Nanobody designs against the ribonuclease P protein component of Rippkaea orientalis

Target sequence: MGLPKLNRLKSPREFQAVYQRGQRYQSDRLVLRVLWITDKTSNPAPTQFGIAISQKVSKKAVVRNRLKRQIKGAIRVLLPFIAPGAKIVISVRGNVSECQYEHFLRELKKLLIKAKIIYGHTREYFL

Starting nanobody: EVQLVESGGGLVQAGGSLRLSCVASGINIEGNSIAWYRQPPGNERDWVATIYESMTAYADSVKGRFTVSRDNAKNTLYLQMNSLEPEDTATYYCWDYGHNIWGQGTLVTVSS

This is the structural model for those sequences.
């Protein structure tokens, strides 16, 4: 159900670093912040994701947890095509009350391609 | 322990062909996403090709010239490189996404 341990942001310090130094990308319903942690002389680390859903989106924990599960599901489908070496925080924006998993998958794929986390020809695999 | 070992690199003239191998141990390559990356001298490691299930994907720079494939019985991933160009000179690595394991790399040098 959840993301593999290798692909999870784990600490508040990691989230803060991404908020402070990450490049921002947005769609109608998603915001990505992407911080590259790459050293040309060593093997890149696995890309890690965190999902932050504000109580302003919904005060109901069941709603926030459903959105997290849907976004995690979209990440999992894309993981085989995700480049290593980044830390990414995903949040939501706009009206997401009626969003389905497929909507999040489409928007997330688009943003990850724009951020160069997924190379541009992979869209053929998810249409 | 999961291990990936690349081989088949060497010196080849432009226009030539070369086949790289990536032998896996400790995992089955069937059912895993395995990718080829390359690192030109002094540059960042760039994605080349990925195979996952029945799907393959290629970087624009190698599409039509390189073919990724696998032999599940030998637990081996291949990269067939045709019509090689000097710009293909790099150390080639295989990468298992699921375990985040890299091979040691194999050097390909394409002379003009």

The site was mostly loop, drawn from three stretches of the target: Lys40 to Pro46, Leu79 to Pro84, and Tyr119 to Tyr125. The nanobody met it with all three CDRs and several framework residues. Numbering is sequential along each chain rather than by an antibody scheme, and all changes were made in the binder. Every structure and outcome here was computed, so each is a plausible guess and none is a measurement.

When p.Tyr97Lys and p.His99Asn were introduced into CDR3, predicted binding loosened. Tyr97 had rested against target Leu79 and Pro80, while His99 only grazed target Leu6. Losing the ring may have cost nonpolar contact, but the variant could not be placed reliably enough to tell. The starting design remained the baseline.

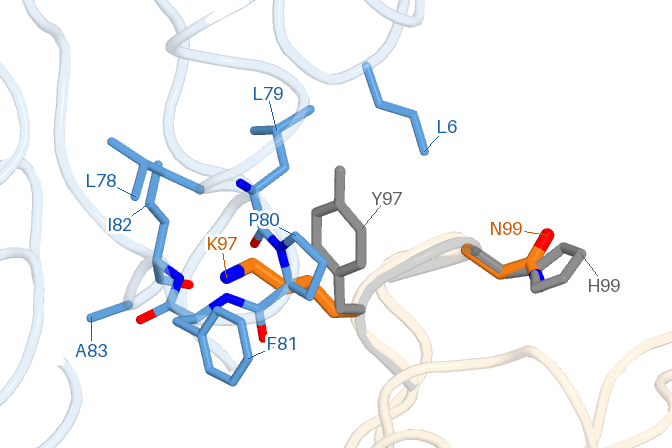
Overlay of p.Tyr97Lys and p.His99Asn on the baseline pose near target Leu6, Leu79 and Pro80, with old side chains gray, new ones orange and target residues blue. Dashes in these pictures mark polar contacts in a single prediction; the text goes by what most predictions agree on, which may be fewer bonds.

The p.Tyr97Phe, p.Asn100Arg variant was predicted to bind far worse. Phenylalanine kept the ring at 97 but lacked the hydroxyl, and arginine put a long, charged chain where Asn100, also in CDR3, had met target Pro46. No dependable pose emerged to separate the two effects, and both changes were dropped.

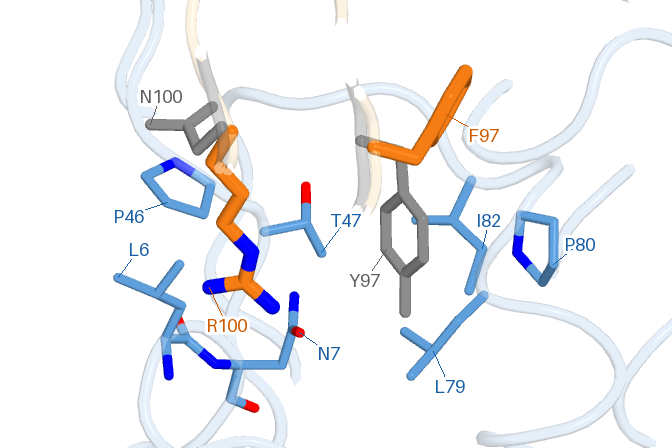
Overlay of p.Tyr97Phe and p.Asn100Arg on the baseline pose near target Pro46, Leu79 and Pro80.

Together, p.Thr50Phe and p.Tyr97Val rendered the binder far less potent in the prediction. Thr50 in CDR2 had only brushed target Pro80. A ring there may have crowded the proline just as valine withdrew surface from it, though the new binding geometry was uncertain. The baseline stood.

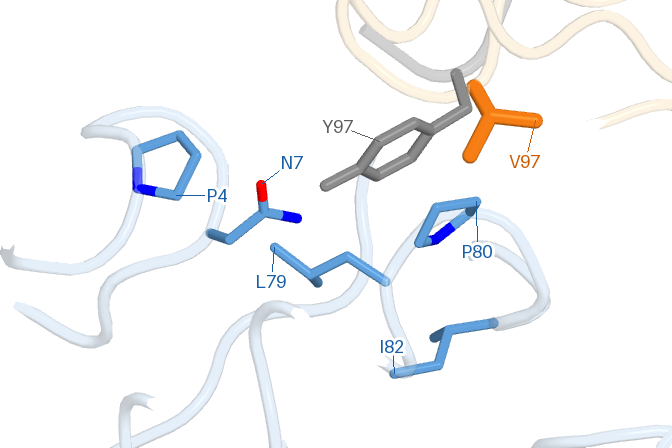
Overlay of p.Tyr97Val on the baseline pose near target Leu79, Pro80 and Ile82.

Predicted affinity for p.Ala57Leu with p.Gly98Asn was greatly improved. In CDR2, Ala57 had reached only target Tyr125, through packing and a hydrogen bond from its own backbone. Leu57 lost that bond but lay against target Phe81, His121, Thr122 and Tyr125. In CDR3, Gly98 had skimmed target Leu6, whereas Asn98 held no lasting contact. Binder Trp102 also gained a hydrogen bond to the backbone of target Pro44. Leucine bridging two stretches of the target seemed the likelier cause, although it was not tested alone. This design became the baseline.

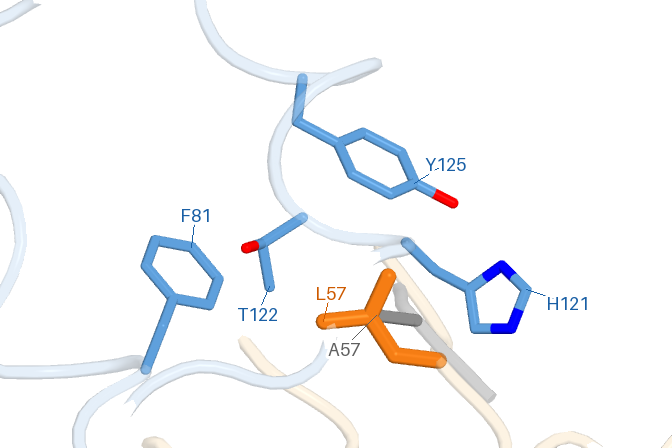
The p.Ala57Leu change among target Phe81, His121, Thr122 and Tyr125.

With p.Leu57Phe and p.Tyr97Leu introduced, modelled binding became much looser, and no trustworthy pose remained. A rigid ring may have fitted poorly where Leu57 sat between target Phe81 and Tyr125, or leucine may have been a poor substitute for tyrosine against target Leu79 and Pro80. Neither was kept.

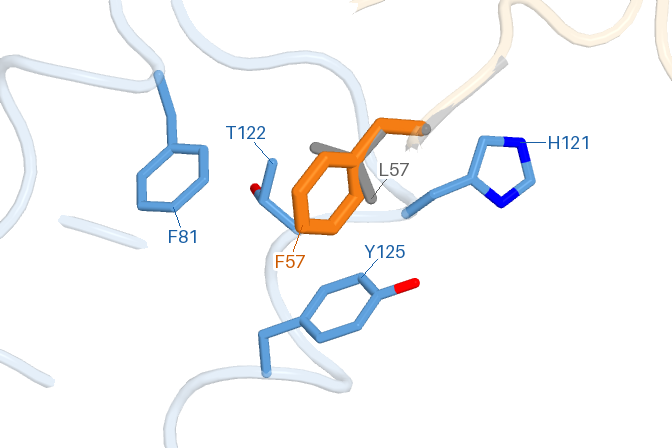
Overlay of p.Leu57Phe on the baseline pose near target Phe81, His121, Thr122 and Tyr125.

The p.Tyr97Lys, p.His99Asn variant of the current baseline was predicted to bind better. Lys97 preserved the tyrosine's packing against target Leu79 and Pro80, added Ile82, and hydrogen-bonded to the backbone of Leu79 and Ile82. Lysine can lay its carbon chain along nonpolar residues while offering its amine to backbone carbonyls. Asn99 grazed target Leu6, where His99 had by now lost steady contact. The same pair had hurt the starting design, so its benefit apparently depended on the changes at 57 and 98. It was carried forward.

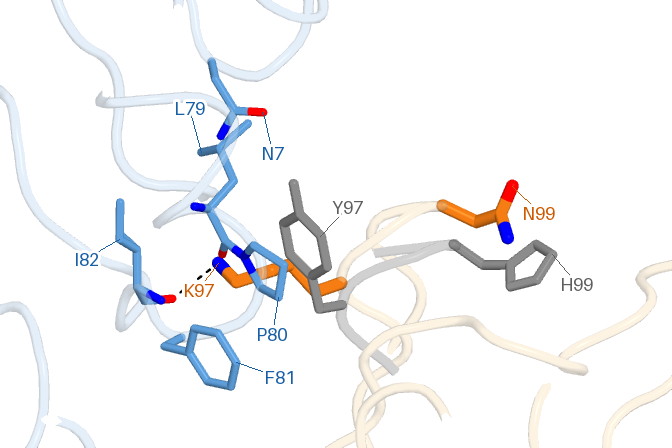
The p.Tyr97Lys and p.His99Asn changes with target Leu79, Pro80 and Ile82.

The changes p.Ser33Val and p.Ala59Asp lowered the binder's expected potency. In CDR1, Val33 still touched target Pro80 but had no hydroxyl to repeat serine's hydrogen bond to its backbone. In CDR2, Asp59 lost alanine's faint contact with target His121. Binder Lys97 also stopped packing against target Leu79 and Ile82. The missing hydrogen bond was a plausible cause, and the baseline was retained.

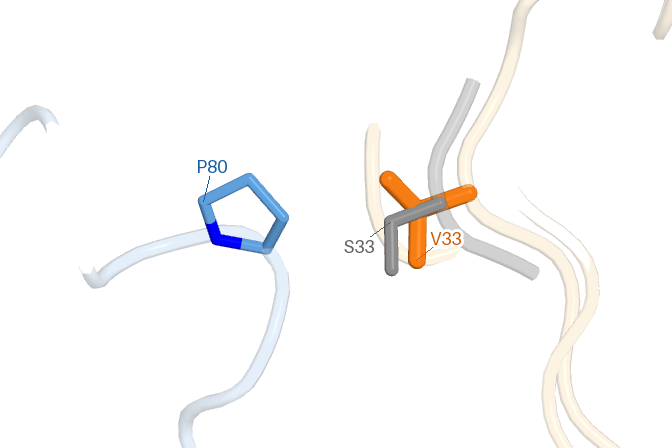
The p.Ser33Val change beside target Pro80.

Computed affinity for p.Leu57Met with p.Trp95Ile was compromised. Methionine reached target Phe81, Thr122 and Tyr125, as leucine did in this baseline, but Ile95 in CDR3 lost the tryptophan's contact with target Pro84. Binder Lys97 shifted a backbone hydrogen bond from target Leu79 to Pro80 and ceased packing against both. Aromatic faces pair well with proline rings, which made the loss of Trp95 the stronger suspect. The design was set aside.

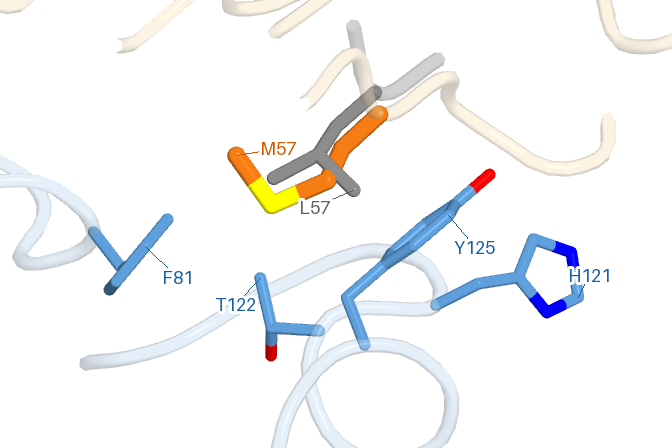
The p.Leu57Met change among target Phe81, Thr122 and Tyr125.

Introducing p.Ser33Tyr and p.Tyr58Ser gave much looser predicted binding. Ser33 had sat against target Pro80, and the backbone of Tyr58 in CDR2 had hydrogen-bonded to target His121. Tyrosine may have been too bulky at 33, but without a reliable pose this remained conjecture. Both changes were discarded.

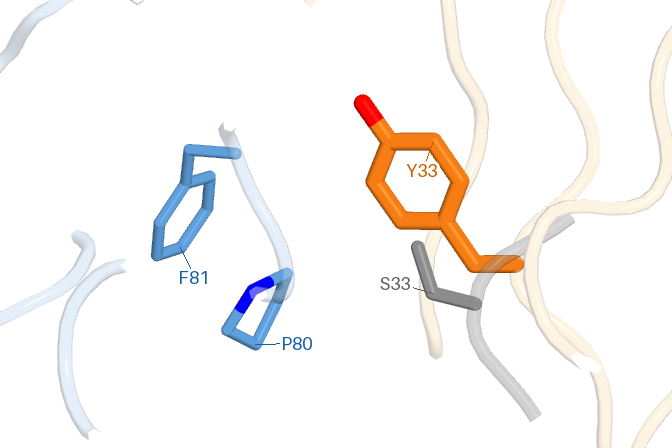
The p.Ser33Tyr change beside target Pro80 and Phe81.

The p.Tyr52Trp, p.Asn98Met variant bound far worse in the prediction. Tyr52 in CDR2 had covered target Pro80 and Phe81, while Asn98 had at most brushed target Leu6. The larger indole perhaps did not fit, although the complex was too uncertain to show it. The baseline held.

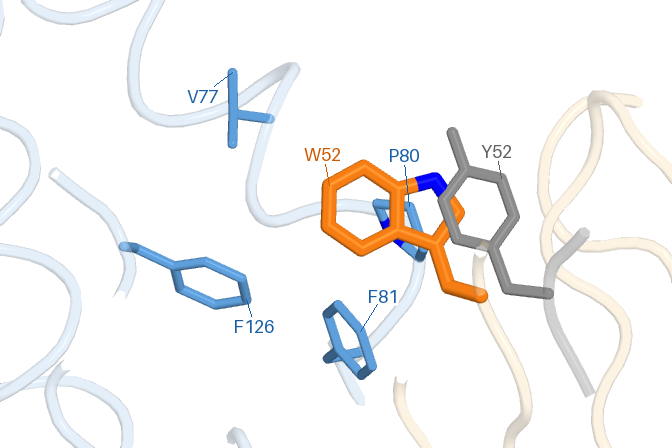
The p.Tyr52Trp change with target Val77, Pro80, Phe81 and Phe126.

Combining p.Asn28Thr, p.Gly31Ser and p.Leu57Ala left the binder far less potent as modelled, with no settled pose. Neither CDR1 residue had held the target steadily, whereas Leu57 had spanned target Phe81, Thr122 and Tyr125. Shortening it probably removed useful packing in this background, but the CDR1 changes could also have altered their loop. None was kept.

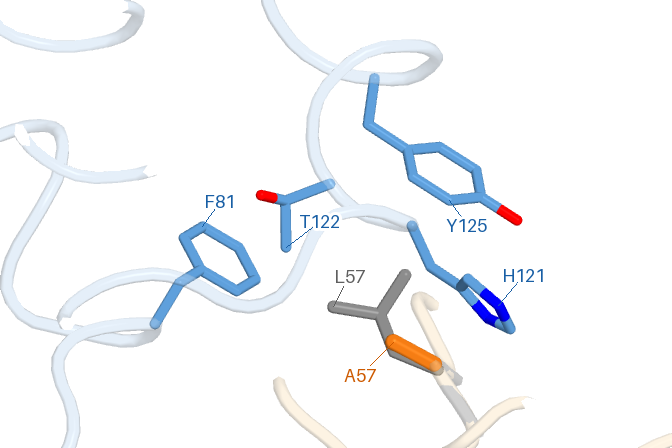
Overlay of p.Leu57Ala on the baseline pose near target Phe81, Thr122 and Tyr125.

Expected affinity for p.Trp95Val with p.Lys97Val was severely compromised. Valine could offer neither a broad face to target Pro84 nor a side-chain hydrogen bond to the backbone of target Leu79 and Ile82. CDR3 presumably lost its hold on that stretch, though the variant could not be positioned with confidence. It was dropped.

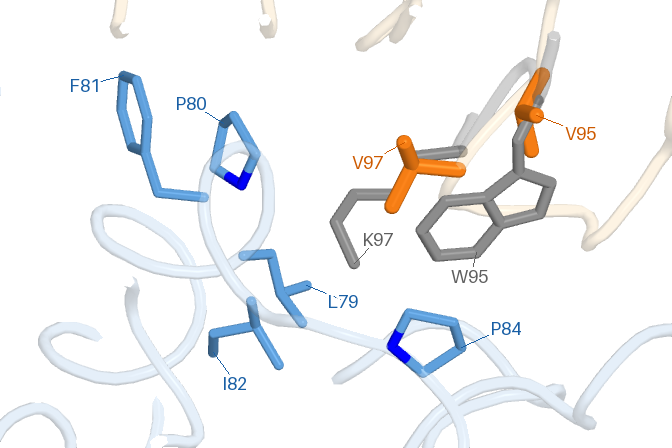
The p.Trp95Val and p.Lys97Val changes with target Leu79, Ile82 and Pro84.

When p.Ser33Ile and p.Tyr58Ser were introduced, computed binding loosened greatly. Ser58 preserved the main-chain hydrogen bond to target His121. Ile33 touched target Pro80 but, like valine, lost the bond to its backbone. Packing also disappeared between binder Tyr52 and target Phe81, and between binder Lys97 and target Leu79 and Pro80. A larger residue at 33 may have displaced these neighbours, though removing the Tyr58 ring could have contributed. The baseline was unchanged.

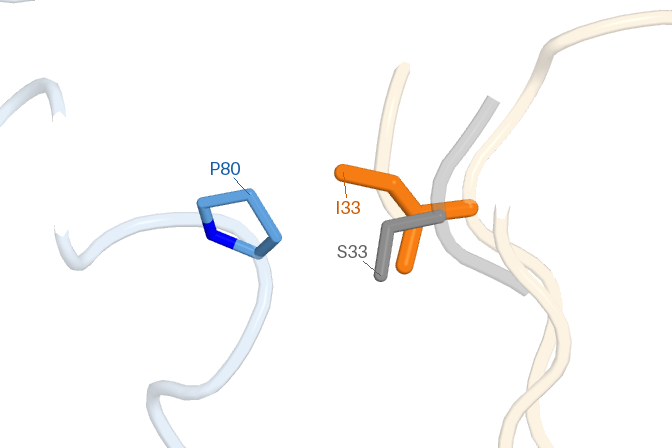
The p.Ser33Ile change beside target Pro80.

The p.Lys97Glu, p.Asn100Met variant was expected to bind far worse and yielded no credible pose. Glutamate's carboxylate cannot donate hydrogen bonds and would likely be repelled by the carbonyls of target Leu79 and Ile82. Methionine may also have disturbed the contact between Asn100 and target Pro46. Neither change was adopted.

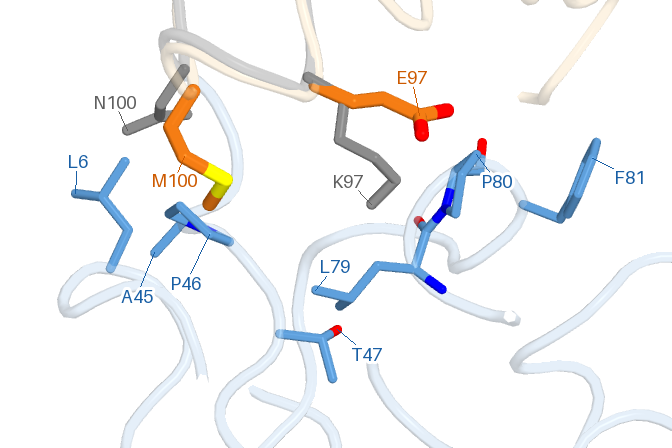
Overlay of p.Lys97Glu and p.Asn100Met on the baseline pose near target Pro46, Leu79 and Pro80.

Together, p.Thr56Ile, p.Leu57Ala and p.Lys97Asn left predicted potency about equal to the baseline's. In CDR2, Ile56 lost threonine's light touch on target Tyr125, and Ala57 gave up leucine's packing, merely grazing target Thr122. Asn97 lacked lysine's packing but hydrogen-bonded to the backbone of target Leu79 and Pro80, and binder Thr50 gained contact with target Phe81. These new contacts may have offset the loss at 57. The baseline stayed in place.

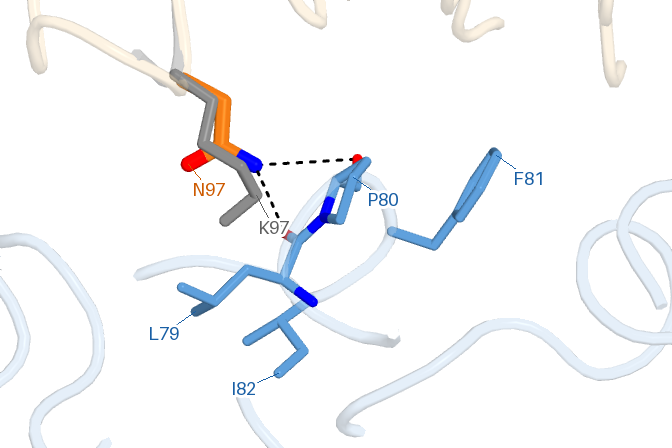
The p.Lys97Asn change with target Leu79, Pro80, Phe81 and Ile82.

Modelled affinity for p.Glu30Ser, p.Ile34Leu and p.Lys97Asn was improved. Asn97 again replaced lysine's contacts with hydrogen bonds to the backbone of target Leu79 and Pro80, and binder Trp47 gained packing against target His121. A short, neutral amide may be less costly to bury and hold still than lysine. CDR1 positions 30 and 34 had no steady target contact before or after, so the contacts could not explain any part they played. All three changes were kept.

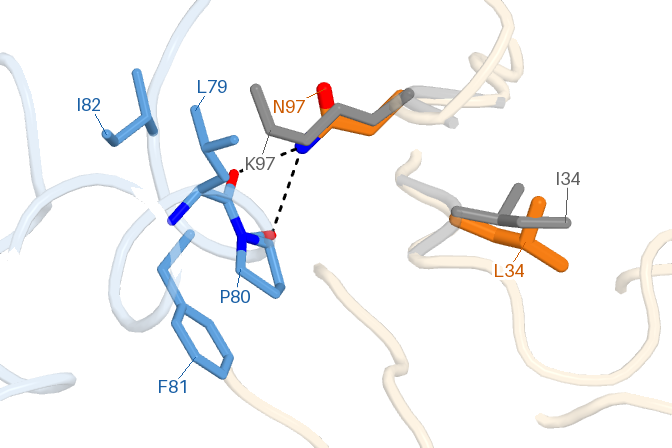
The p.Lys97Asn and p.Ile34Leu changes with target Leu79, Pro80, Phe81 and Ile82.

That design was the best overall and was predicted to bind far better than the start. It carried p.Glu30Ser, p.Ile34Leu, p.Ala57Leu, p.Tyr97Asn, p.Gly98Asn and p.His99Asn.

Final nanobody: EVQLVESGGGLVQAGGSLRLSCVASGINISGNSLAWYRQPPGNERDWVATIYESMTLYADSVKGRFTVSRDNAKNTLYLQMNSLEPEDTATYYCWDNNNNIWGQGTLVTVSS

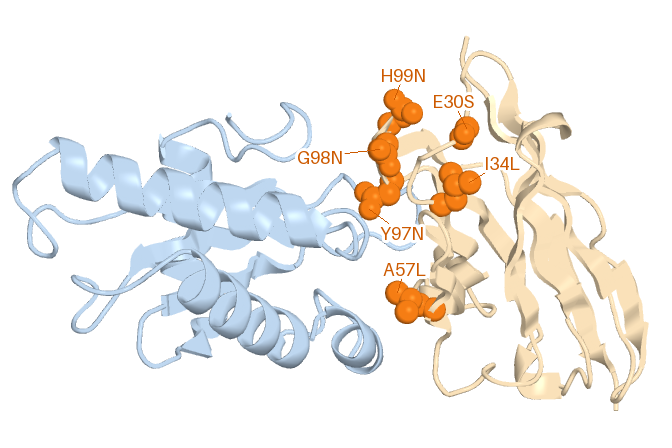
The whole final complex, with the target pale blue, the binder pale orange and side chains that differ from the start as orange spheres.

The predictions favored a binder that gave the target's Leu79 to Pro84 stretch hydrogen-bond donors for its backbone and aromatic rings for its prolines. The donors were a small serine at 33 and, in the later backgrounds, asparagine or lysine at 97. The rings were Tyr52 against target Pro80, and Tyr37, Trp95 and Trp102 around target Pro84. Leucine was favored at 57, between target Phe81 and Tyr125, although one combination tolerated alanine. At the edges, binder Glu44, Arg45 and Asn100 met target Lys40, Asn43 and Pro46 respectively, and binder Trp47 covered target Tyr119 and His121.

The predictions disfavored designs with larger residues at 33, tryptophan at 52, phenylalanine at 57, aliphatic residues at 95, nonpolar or acidic residues at 97, or long side chains at 100. Because every design combined changes, each of these preferences remained an inference.